Editing a 64-residue minibinder against MraZ, round by round

The target is the transcriptional regulator MraZ from Magnetospira sp.; the sequence shown may be one domain of it.

Target sequence: MGDMAPLIGRHTNKIDAKGRVSVPKPFRASFTDQDFPGIYVYPRFQEPALEACGSDYMVRLSESLEDPAALTDEQRLVAAAILDYVHPLAFDPEGRVALPQELLDHAQLSKNAVFVGKGERFHIWQPEAYDAHRQATFENAAKHNVTMALGRLGKPGGGA

Starting binder, the first baseline: MTEADKKLIDRMIKIFFKVMGGDDDEEFKKELYDEIEETIENGGSFFDVLRVFIRMVEKYKRRR

Treat every structure, contact and binding effect below as a prediction: all of it is computed, and none of it has been measured.

Q: Round 1 makes two edits to the starting design, M20H and L50F. Would they tighten or loosen the grip on the target?

A: Loosen it, by a wide margin in the prediction, so the baseline stays as it was. M20 sits on the binder's helix 1, where it rests against the target's D73. L50 is on helix 3, nestled against the target's L65 and I82. With both edits in place, the model no longer settles on a placement it can trust, so neither H20 nor F50 has contacts worth reading. One plausible reason is size: F is bulkier than L and may not fit the space beside L65 and I82. The edits arrive together, though, so M20H could share the blame.

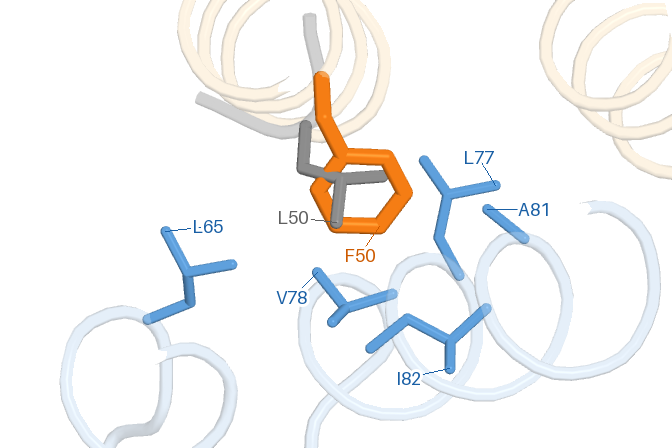
L50F laid onto the earlier design's pose, with the old side chain in gray, the new one in orange and target residues including L65 and I82 in blue. Dashes in these pictures mark polar contacts in a single prediction; the description keeps to bonds found in a majority of the models.

Q: Suppose I54F were present. Would this binder become a poorer binder of the target?

A: Yes, a much poorer one is predicted, and the edit is dropped. I54 is on helix 3 of the binder, and in the baseline it touches the target's L65, E74 and V78. Once F takes its place, the predicted complex loses its definition and those contacts can't be traced. F is nonpolar like I, so greasiness is hardly the issue. The likelier problem is the larger ring, which may ask for more room than this spot offers.

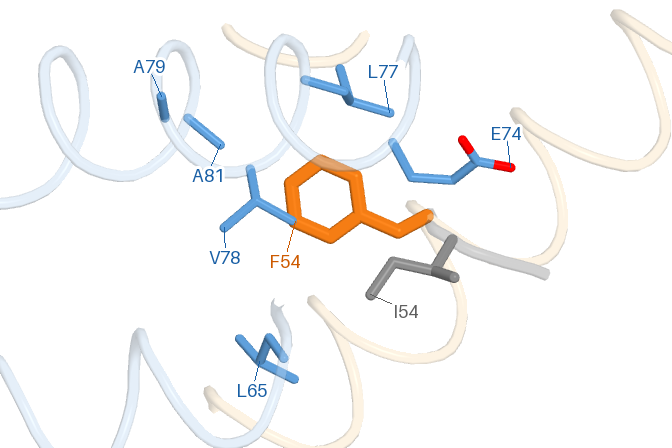
I54F laid onto the earlier design's pose, with target residues including L65, E74 and V78.

Q: Round 3 pairs F46L with K61S. Should I expect the two edits to boost binding?

A: No, expect a steep decline, at least as modelled. Both positions are on the binder's helix 3. F46 lies against A81, I82 and Y85 of the target, while K61 pairs its positive charge with the target's D73 in a salt bridge. The edited binder has no dependable pose. S carries no charge, so it can't replace that salt bridge, and L is smaller than F and lacks its aromatic ring. Either loss could matter, and this round can't say which one does. The baseline is still the starting design.

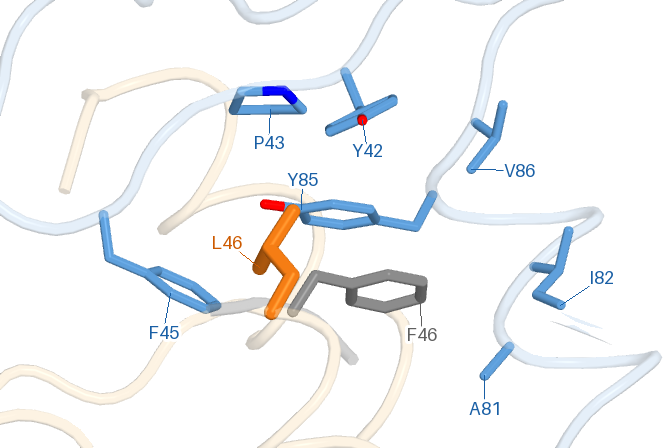
F46L laid onto the earlier design's pose, with target residues including A81, I82 and Y85.

Q: Round 4 brings F46K and F47L together. How should this variant be ranked against the baseline in binding the target?

A: Far below it, according to the prediction, so neither edit is kept. These neighbours open the binder's helix 3. F46 meets the target's A81, I82 and Y85, and F47 meets Y42, M58 and L61. After the double edit, the model can't place the binder with confidence. The K is the easier edit to fault: a charged side chain is a poor match for nonpolar residues such as A81 and I82. F47L is a milder change, swapping an aromatic ring for a smaller greasy side chain, but its own effect is hidden by its partner.

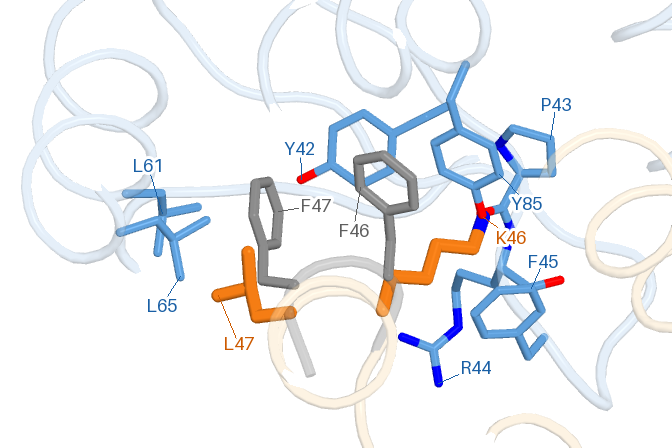
F46K and F47L laid onto the earlier design's pose, with target residues including Y42, L61 and Y85.

Q: Is I54A deleterious to binding of the target?

A: No; it is predicted to be advantageous, a plain improvement, and A54 becomes part of the new baseline. The side chain of I54 had touched the target's L65, E74 and V78. A54 gives up those contacts, but the binder's backbone at this position now hydrogen-bonds to the target's Q75. The whole pose shifts as well. The backbone of M1 gains a hydrogen bond to Q46, I9 comes to rest on F45, and M12 trades F45 for I82. In exchange, D5 loses its packing against Q46 and R11 loses its salt bridge with D84. A smaller side chain may simply let the binder settle differently, though the contacts alone don't prove that this is the cause.

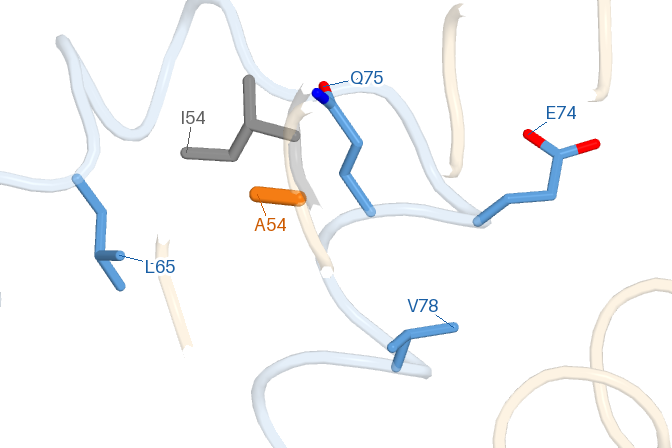
I54A, with the target's L65, E74, Q75 and V78.

Q: For binding to the target, is the F47Y variant an upgrade or a downgrade?

A: A downgrade, and a large one in the prediction; F47 stays. This helix 3 residue of the binder sits among the target's Y42, M58 and L61. Y keeps the aromatic ring and adds only a hydroxyl group, yet the model loses its confident placement. The probable objection is polarity, since a hydroxyl gains little beside nonpolar side chains such as M58 and L61.

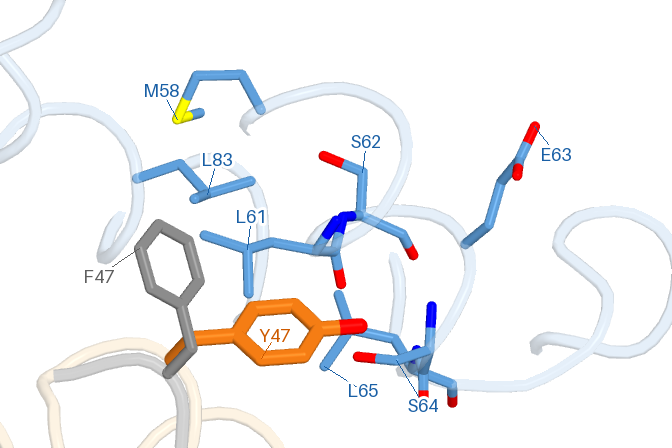
F47Y laid onto the earlier design's pose, with target residues including M58, L61 and L65.

Q: Round 7 tries F16D and S45D in one go. Would they tighten or loosen the grip on the target?

A: Loosen it severely, the model suggests, so both are set aside. F16 is on the binder's helix 1 and lies against the target's V78. S45 is in the loop before helix 3 and only grazes the target's F45. With two new acids, the complex has no reliable pose. F16D is the more suspicious of the pair, because it puts a negative charge where a greasy ring had met a greasy V. Even so, S45D was never tried alone, so its share is unknown.

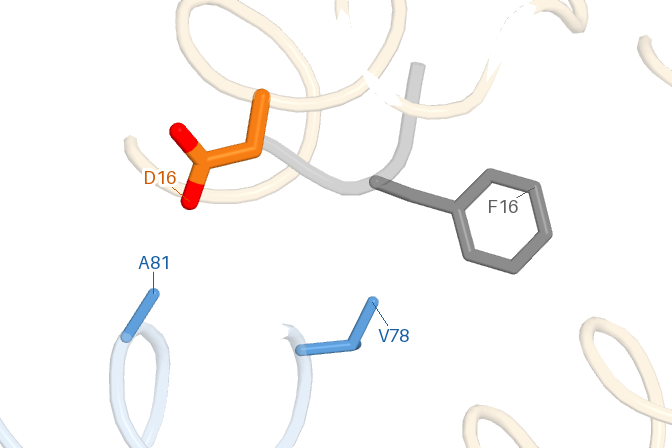
F16D laid onto the earlier design's pose, with the target's V78 and A81.

Q: Suppose A4M were present. Would this binder become a poorer binder of the target?

A: Yes, far poorer by prediction, and A4 is retained. A4 is near the start of the binder's helix 1, where it makes only glancing contact with the target's H106. M is much larger and might have been thought to reach further, but the model finds no pose it can stand behind. Crowding is a reasonable guess. Such a light contact doesn't explain why the drop is so large.

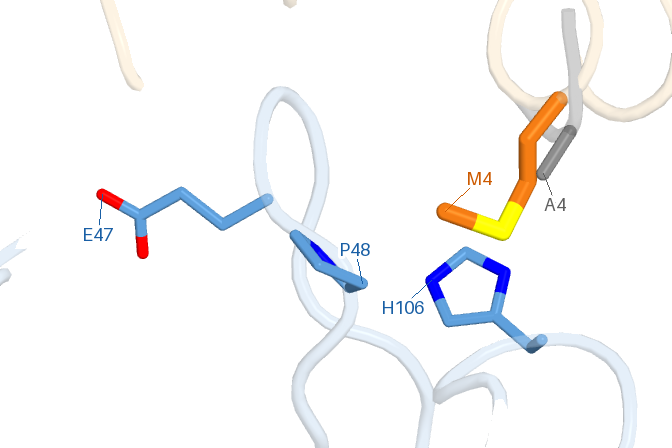
A4M laid onto the earlier design's pose, with the target's E47, P48 and H106.

Q: Should I expect L8F and V49I, made together, to boost binding?

A: No, expect a sharp decline, going by the prediction; the baseline doesn't move. L8 is on the binder's helix 1 and touches P43, F45 and Y85 of the target. V49 is on helix 3 and also leans on F45. Both edits keep the side chain nonpolar and make it larger, and together they leave the binder without a trustworthy placement. That hints at a snug fit around F45 with little room for extra bulk, though the round can't tell which edit does the harm.

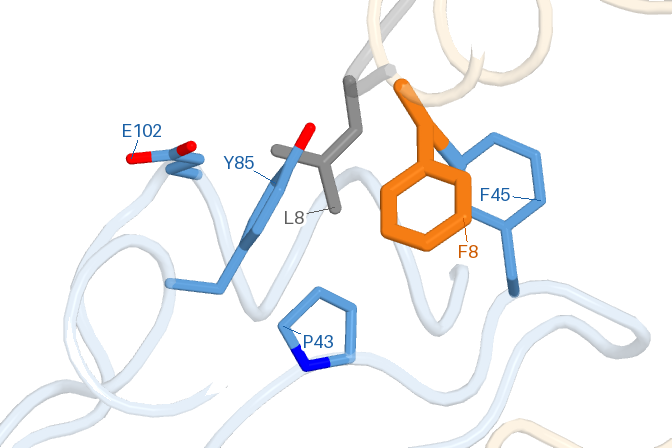
L8F, with target residues including P43, F45 and Y85.

Q: How should the L8A variant be ranked against the baseline in binding the target?

A: Well below it, in the model's estimate, so L8 remains. This time position 8 is edited alone, and the side chain shrinks instead of growing. The baseline L8 covers the target's P43, F45 and Y85. A8 has much less greasy surface to offer them, which probably explains why the predicted complex falls apart. This result stands on its own, whereas the earlier L8F came with a partner.

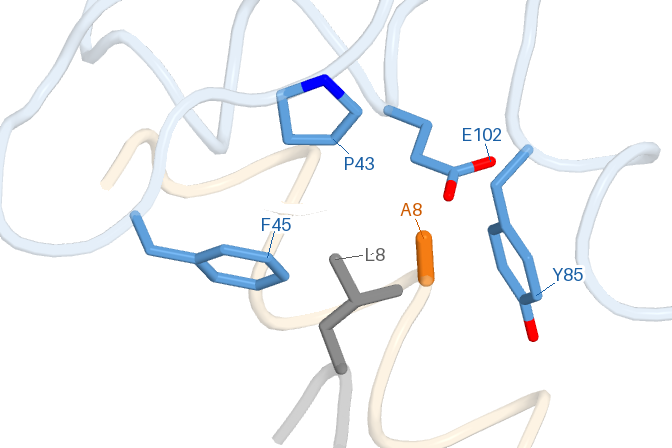
L8A laid onto the earlier design's pose, with target residues including P43, F45 and Y85.

Q: Is G44K deleterious to binding of the target?

A: Yes, strongly so in the prediction, and G44 is kept. G44 is in the loop between the binder's helices 2 and 3, just brushing the target's F45. K44 finds no lasting contact with the target, and L50, over on helix 3, loses its packing against A79. G allows a backbone freedom that K does not, so the edit may disturb the loop and whatever depends on it. The lost contact is modest next to the size of the drop, so this explanation is only partial.

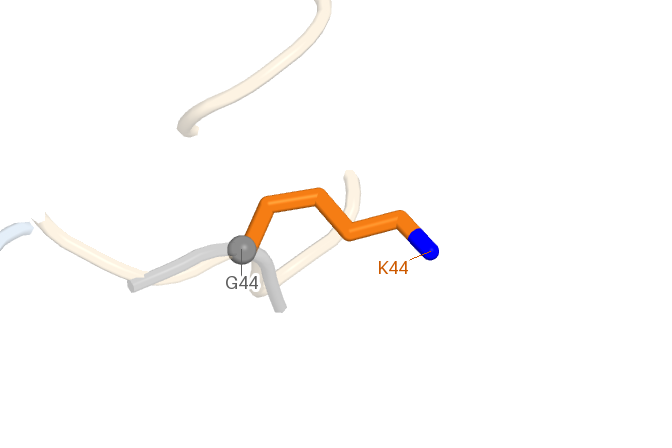
G44K, with no target residue close enough to be drawn.

Q: For binding to the target, is the N42T variant an upgrade or a downgrade?

A: A downgrade, predicted to be large, so the edit isn't carried forward. N42 is at the end of the binder's helix 2 and has no steady contact with the target in the baseline. Nothing at the interface is obviously lost, yet the model can no longer place the binder with confidence. The contacts don't explain this. The edit may act on the binder's own shape, but that is a guess.

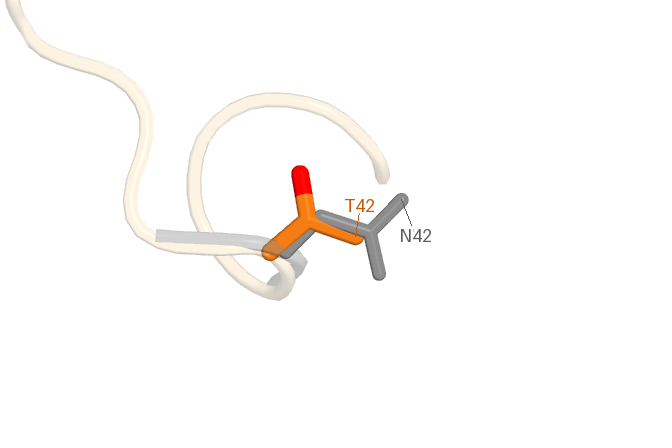
N42T laid onto the earlier design's pose, with no target residue close enough to be drawn.

Q: Would F46A tighten or loosen the grip on the target?

A: Loosen it drastically, as computed; F46 stays in the baseline. Since the pose shifted, this helix 3 residue of the binder has touched a wide patch of the target: Y42, P43, F45, I82, Y85 and V86. Cutting F back to A removes the ring and most of the greasy surface that covers the patch, and the confident pose goes with it. Here F46 is edited alone, so the loss can be put down to this position, which the earlier paired edits could not show.

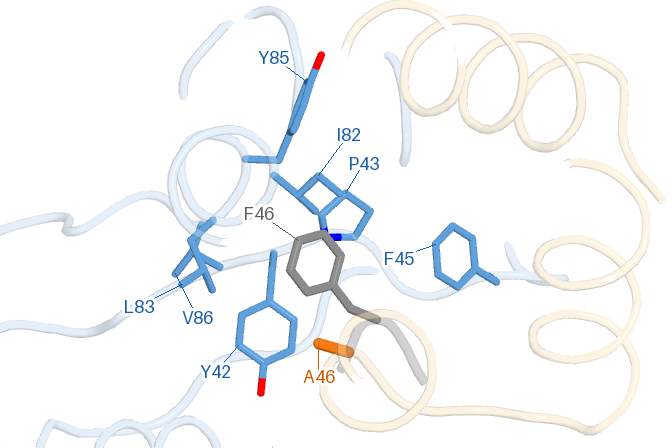
F46A laid onto the earlier design's pose, with target residues including Y42, F45, I82 and Y85.

Q: Suppose V19L and M20D were present. Would this binder become a poorer binder of the target?

A: Yes, a much poorer one is expected, and the pair is left out. Both residues are near the end of the binder's helix 1. V19 rests on the target's L77 and V78, and M20 on E74. With the two edits, the modelled complex has no firm pose. M20D looks the more troublesome, because it sets a negative charge near the negatively charged E74. V19L keeps a greasy side chain beside greasy neighbours, but this round alone can't clear it.

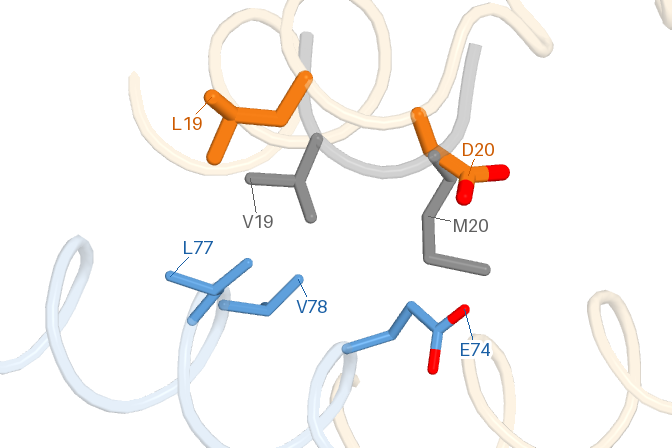
V19L and M20D laid onto the earlier design's pose, with the target's E74, L77 and V78.

Q: Should I expect E41D and F53H, tried together, to boost binding?

A: No, expect a heavy loss, if the prediction holds; neither is adopted. E41 is on the binder's helix 2 and hardly meets the target's Q46. F53 is on helix 3 and lies against V78 and I82. The edited binder can't be placed reliably. H is more polar than F, so it likely suits V78 and I82 less well. E41D keeps the charge and only shortens the side chain, but its contribution can't be separated here.

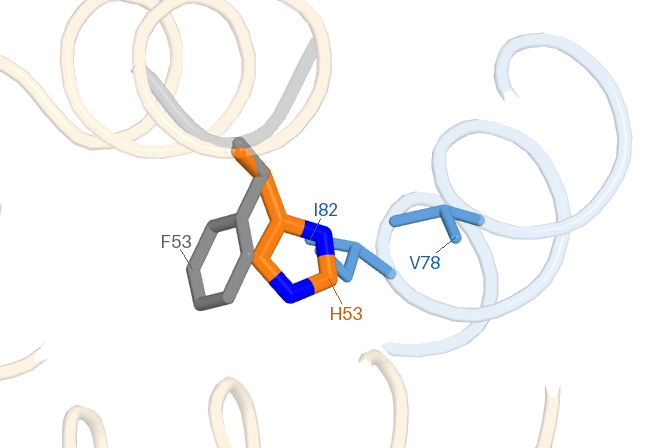
F53H laid onto the earlier design's pose, with the target's V78 and I82.

Q: Round 16 combines I40F with A54Q. How should this variant be ranked against the baseline in binding the target?

A: Far below it, on the model's reckoning, so I40 and A54 both stay. I40 is on the binder's helix 2 and packs against the target's F45 and Q46. At A54, on helix 3, the backbone holds a hydrogen bond to Q75. Neither interaction can be followed once the confident pose is gone. Both new side chains are larger than the old ones, so crowding is a fair suspicion at either site, and the round doesn't separate them.

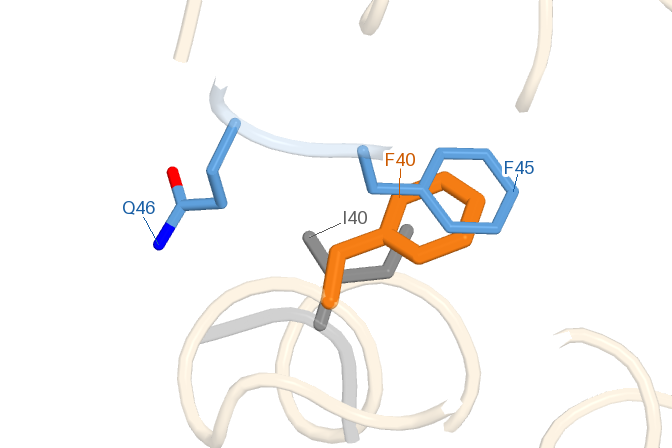
I40F laid onto the earlier design's pose, with the target's F45 and Q46.

Q: Is L50I deleterious to binding of the target?

A: Yes, markedly, in the prediction, and L50 is kept. This helix 3 residue of the binder is surrounded by the target's L65, A79, I82 and L83, all of them nonpolar. I is just as greasy as L and has the same number of atoms, so the loss of a confident pose probably comes down to shape: the two side chains branch at different points. The edit is made alone, so the sensitivity belongs to position 50.

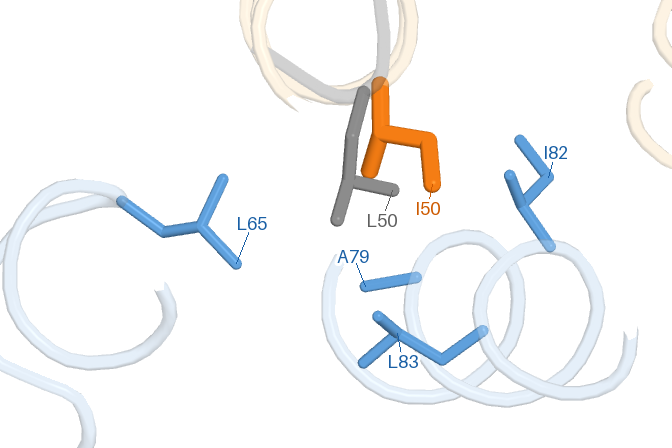
L50I laid onto the earlier design's pose, with the target's L65, A79, I82 and L83.

Q: Round 18 makes the edits V19L and E58D. For binding to the target, is this variant an upgrade or a downgrade?

A: An upgrade, plainly better by prediction, and both edits join the baseline. On the binder's helix 1, L19 rests on the target's L77 and V78, just as V19 did. On helix 3, E58 had hydrogen-bonded to T72 and packed against Q75; the shorter D58 hydrogen-bonds to Q75 instead. A4 also firms up its contact with H106. L offers somewhat more greasy surface than V, which may help beside L77 and V78, but the credit can't be divided between the two edits. The round does show that V19L is acceptable in this company, which adds to the suspicion that M20D did the damage when those two were paired.

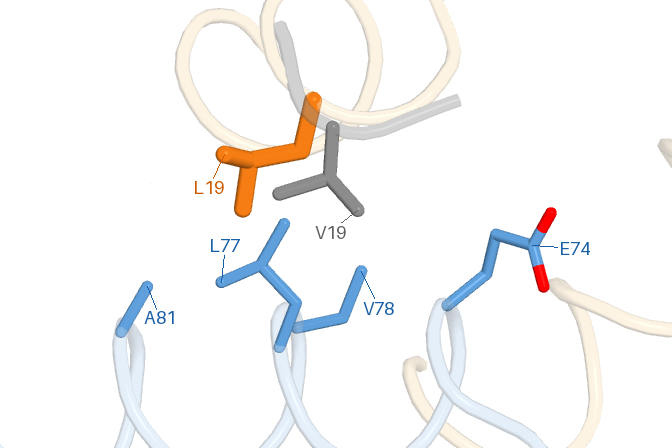
V19L, with the target's E74, L77, V78 and A81.

Q: Would A54I tighten or loosen the grip on the target?

A: Tighten it, a plain gain in the prediction, and I54 goes into the baseline. This puts back the residue the starting design had on helix 3, but in changed surroundings. The binder's backbone at position 54 keeps its hydrogen bond to the target's Q75, and the I side chain now packs against Q75 and A79. In the starting design it had touched L65, E74 and V78. The extra greasy surface beside A79 may be what helps. The same residue fares differently in the two contexts, so its value seems to depend on how the rest of the binder sits.

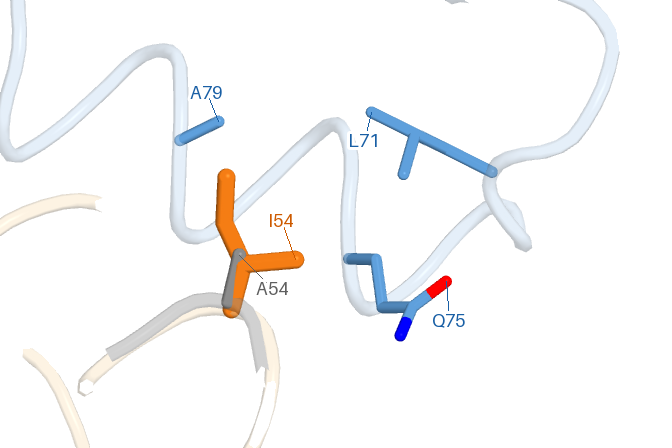
A54I, with the target's L71, Q75 and A79.

That variant is the overall best, predicted to be far better than the starting design and with a confident modelled interface. Because position 54 has returned to I, it differs from the start by only two edits, V19L and E58D.

Final binder: MTEADKKLIDRMIKIFFKLMGGDDDEEFKKELYDEIEETIENGGSFFDVLRVFIRMVDKYKRRR

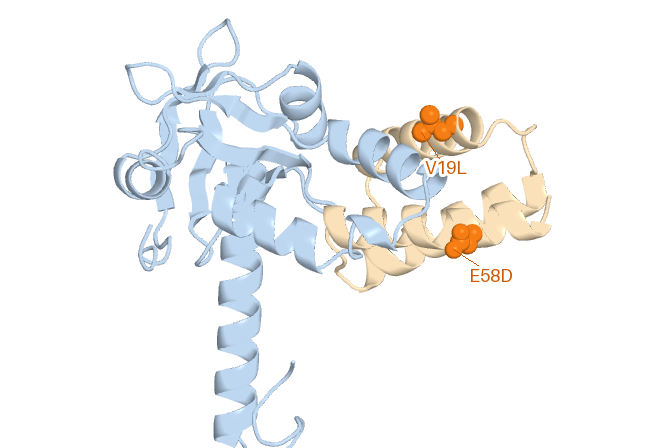
The whole final complex, with the target in pale blue, the binder in pale orange and the side chains that differ from the start as orange spheres.

What does this target want from a binder? The predictions favor a greasy, closely fitted face on helices 1 and 3. The clearest evidence comes from edits made alone. Position 46 wants a large aromatic F over the target's Y42, P43, F45, I82, Y85 and V86, and trimming it to A is costly. Position 47 wants F without a hydroxyl, beside Y42, M58 and L61. Position 50 wants L specifically among L65, A79, I82 and L83, since even I fails there. Position 8 needs more than A can offer to P43, F45 and Y85; F also did poorly, though V49I came with it.

Position 54 depends on its setting. A helped first and I helped later, while F, tried alone, did badly. Q did badly too, but alongside I40F. A moderate nonpolar side chain looks like the safer choice.

Other preferences are more tentative, because the edits came in pairs. The predictions lean toward F at 16 and 53, near V78 and I82, and toward L at 19, beside L77 and V78. They are also consistent with keeping K61, which forms a salt bridge with the target's E74 in the final model, and with keeping an acid away from position 20, which faces the same E74.

What to avoid, then, is charge or added polarity against the greasy patch, and extra bulk where the fit is already close. Quiet positions deserve care too: A4M, N42T and G44K were each costly alone, though those residues barely met the target. A residue with few contacts isn't necessarily free to change.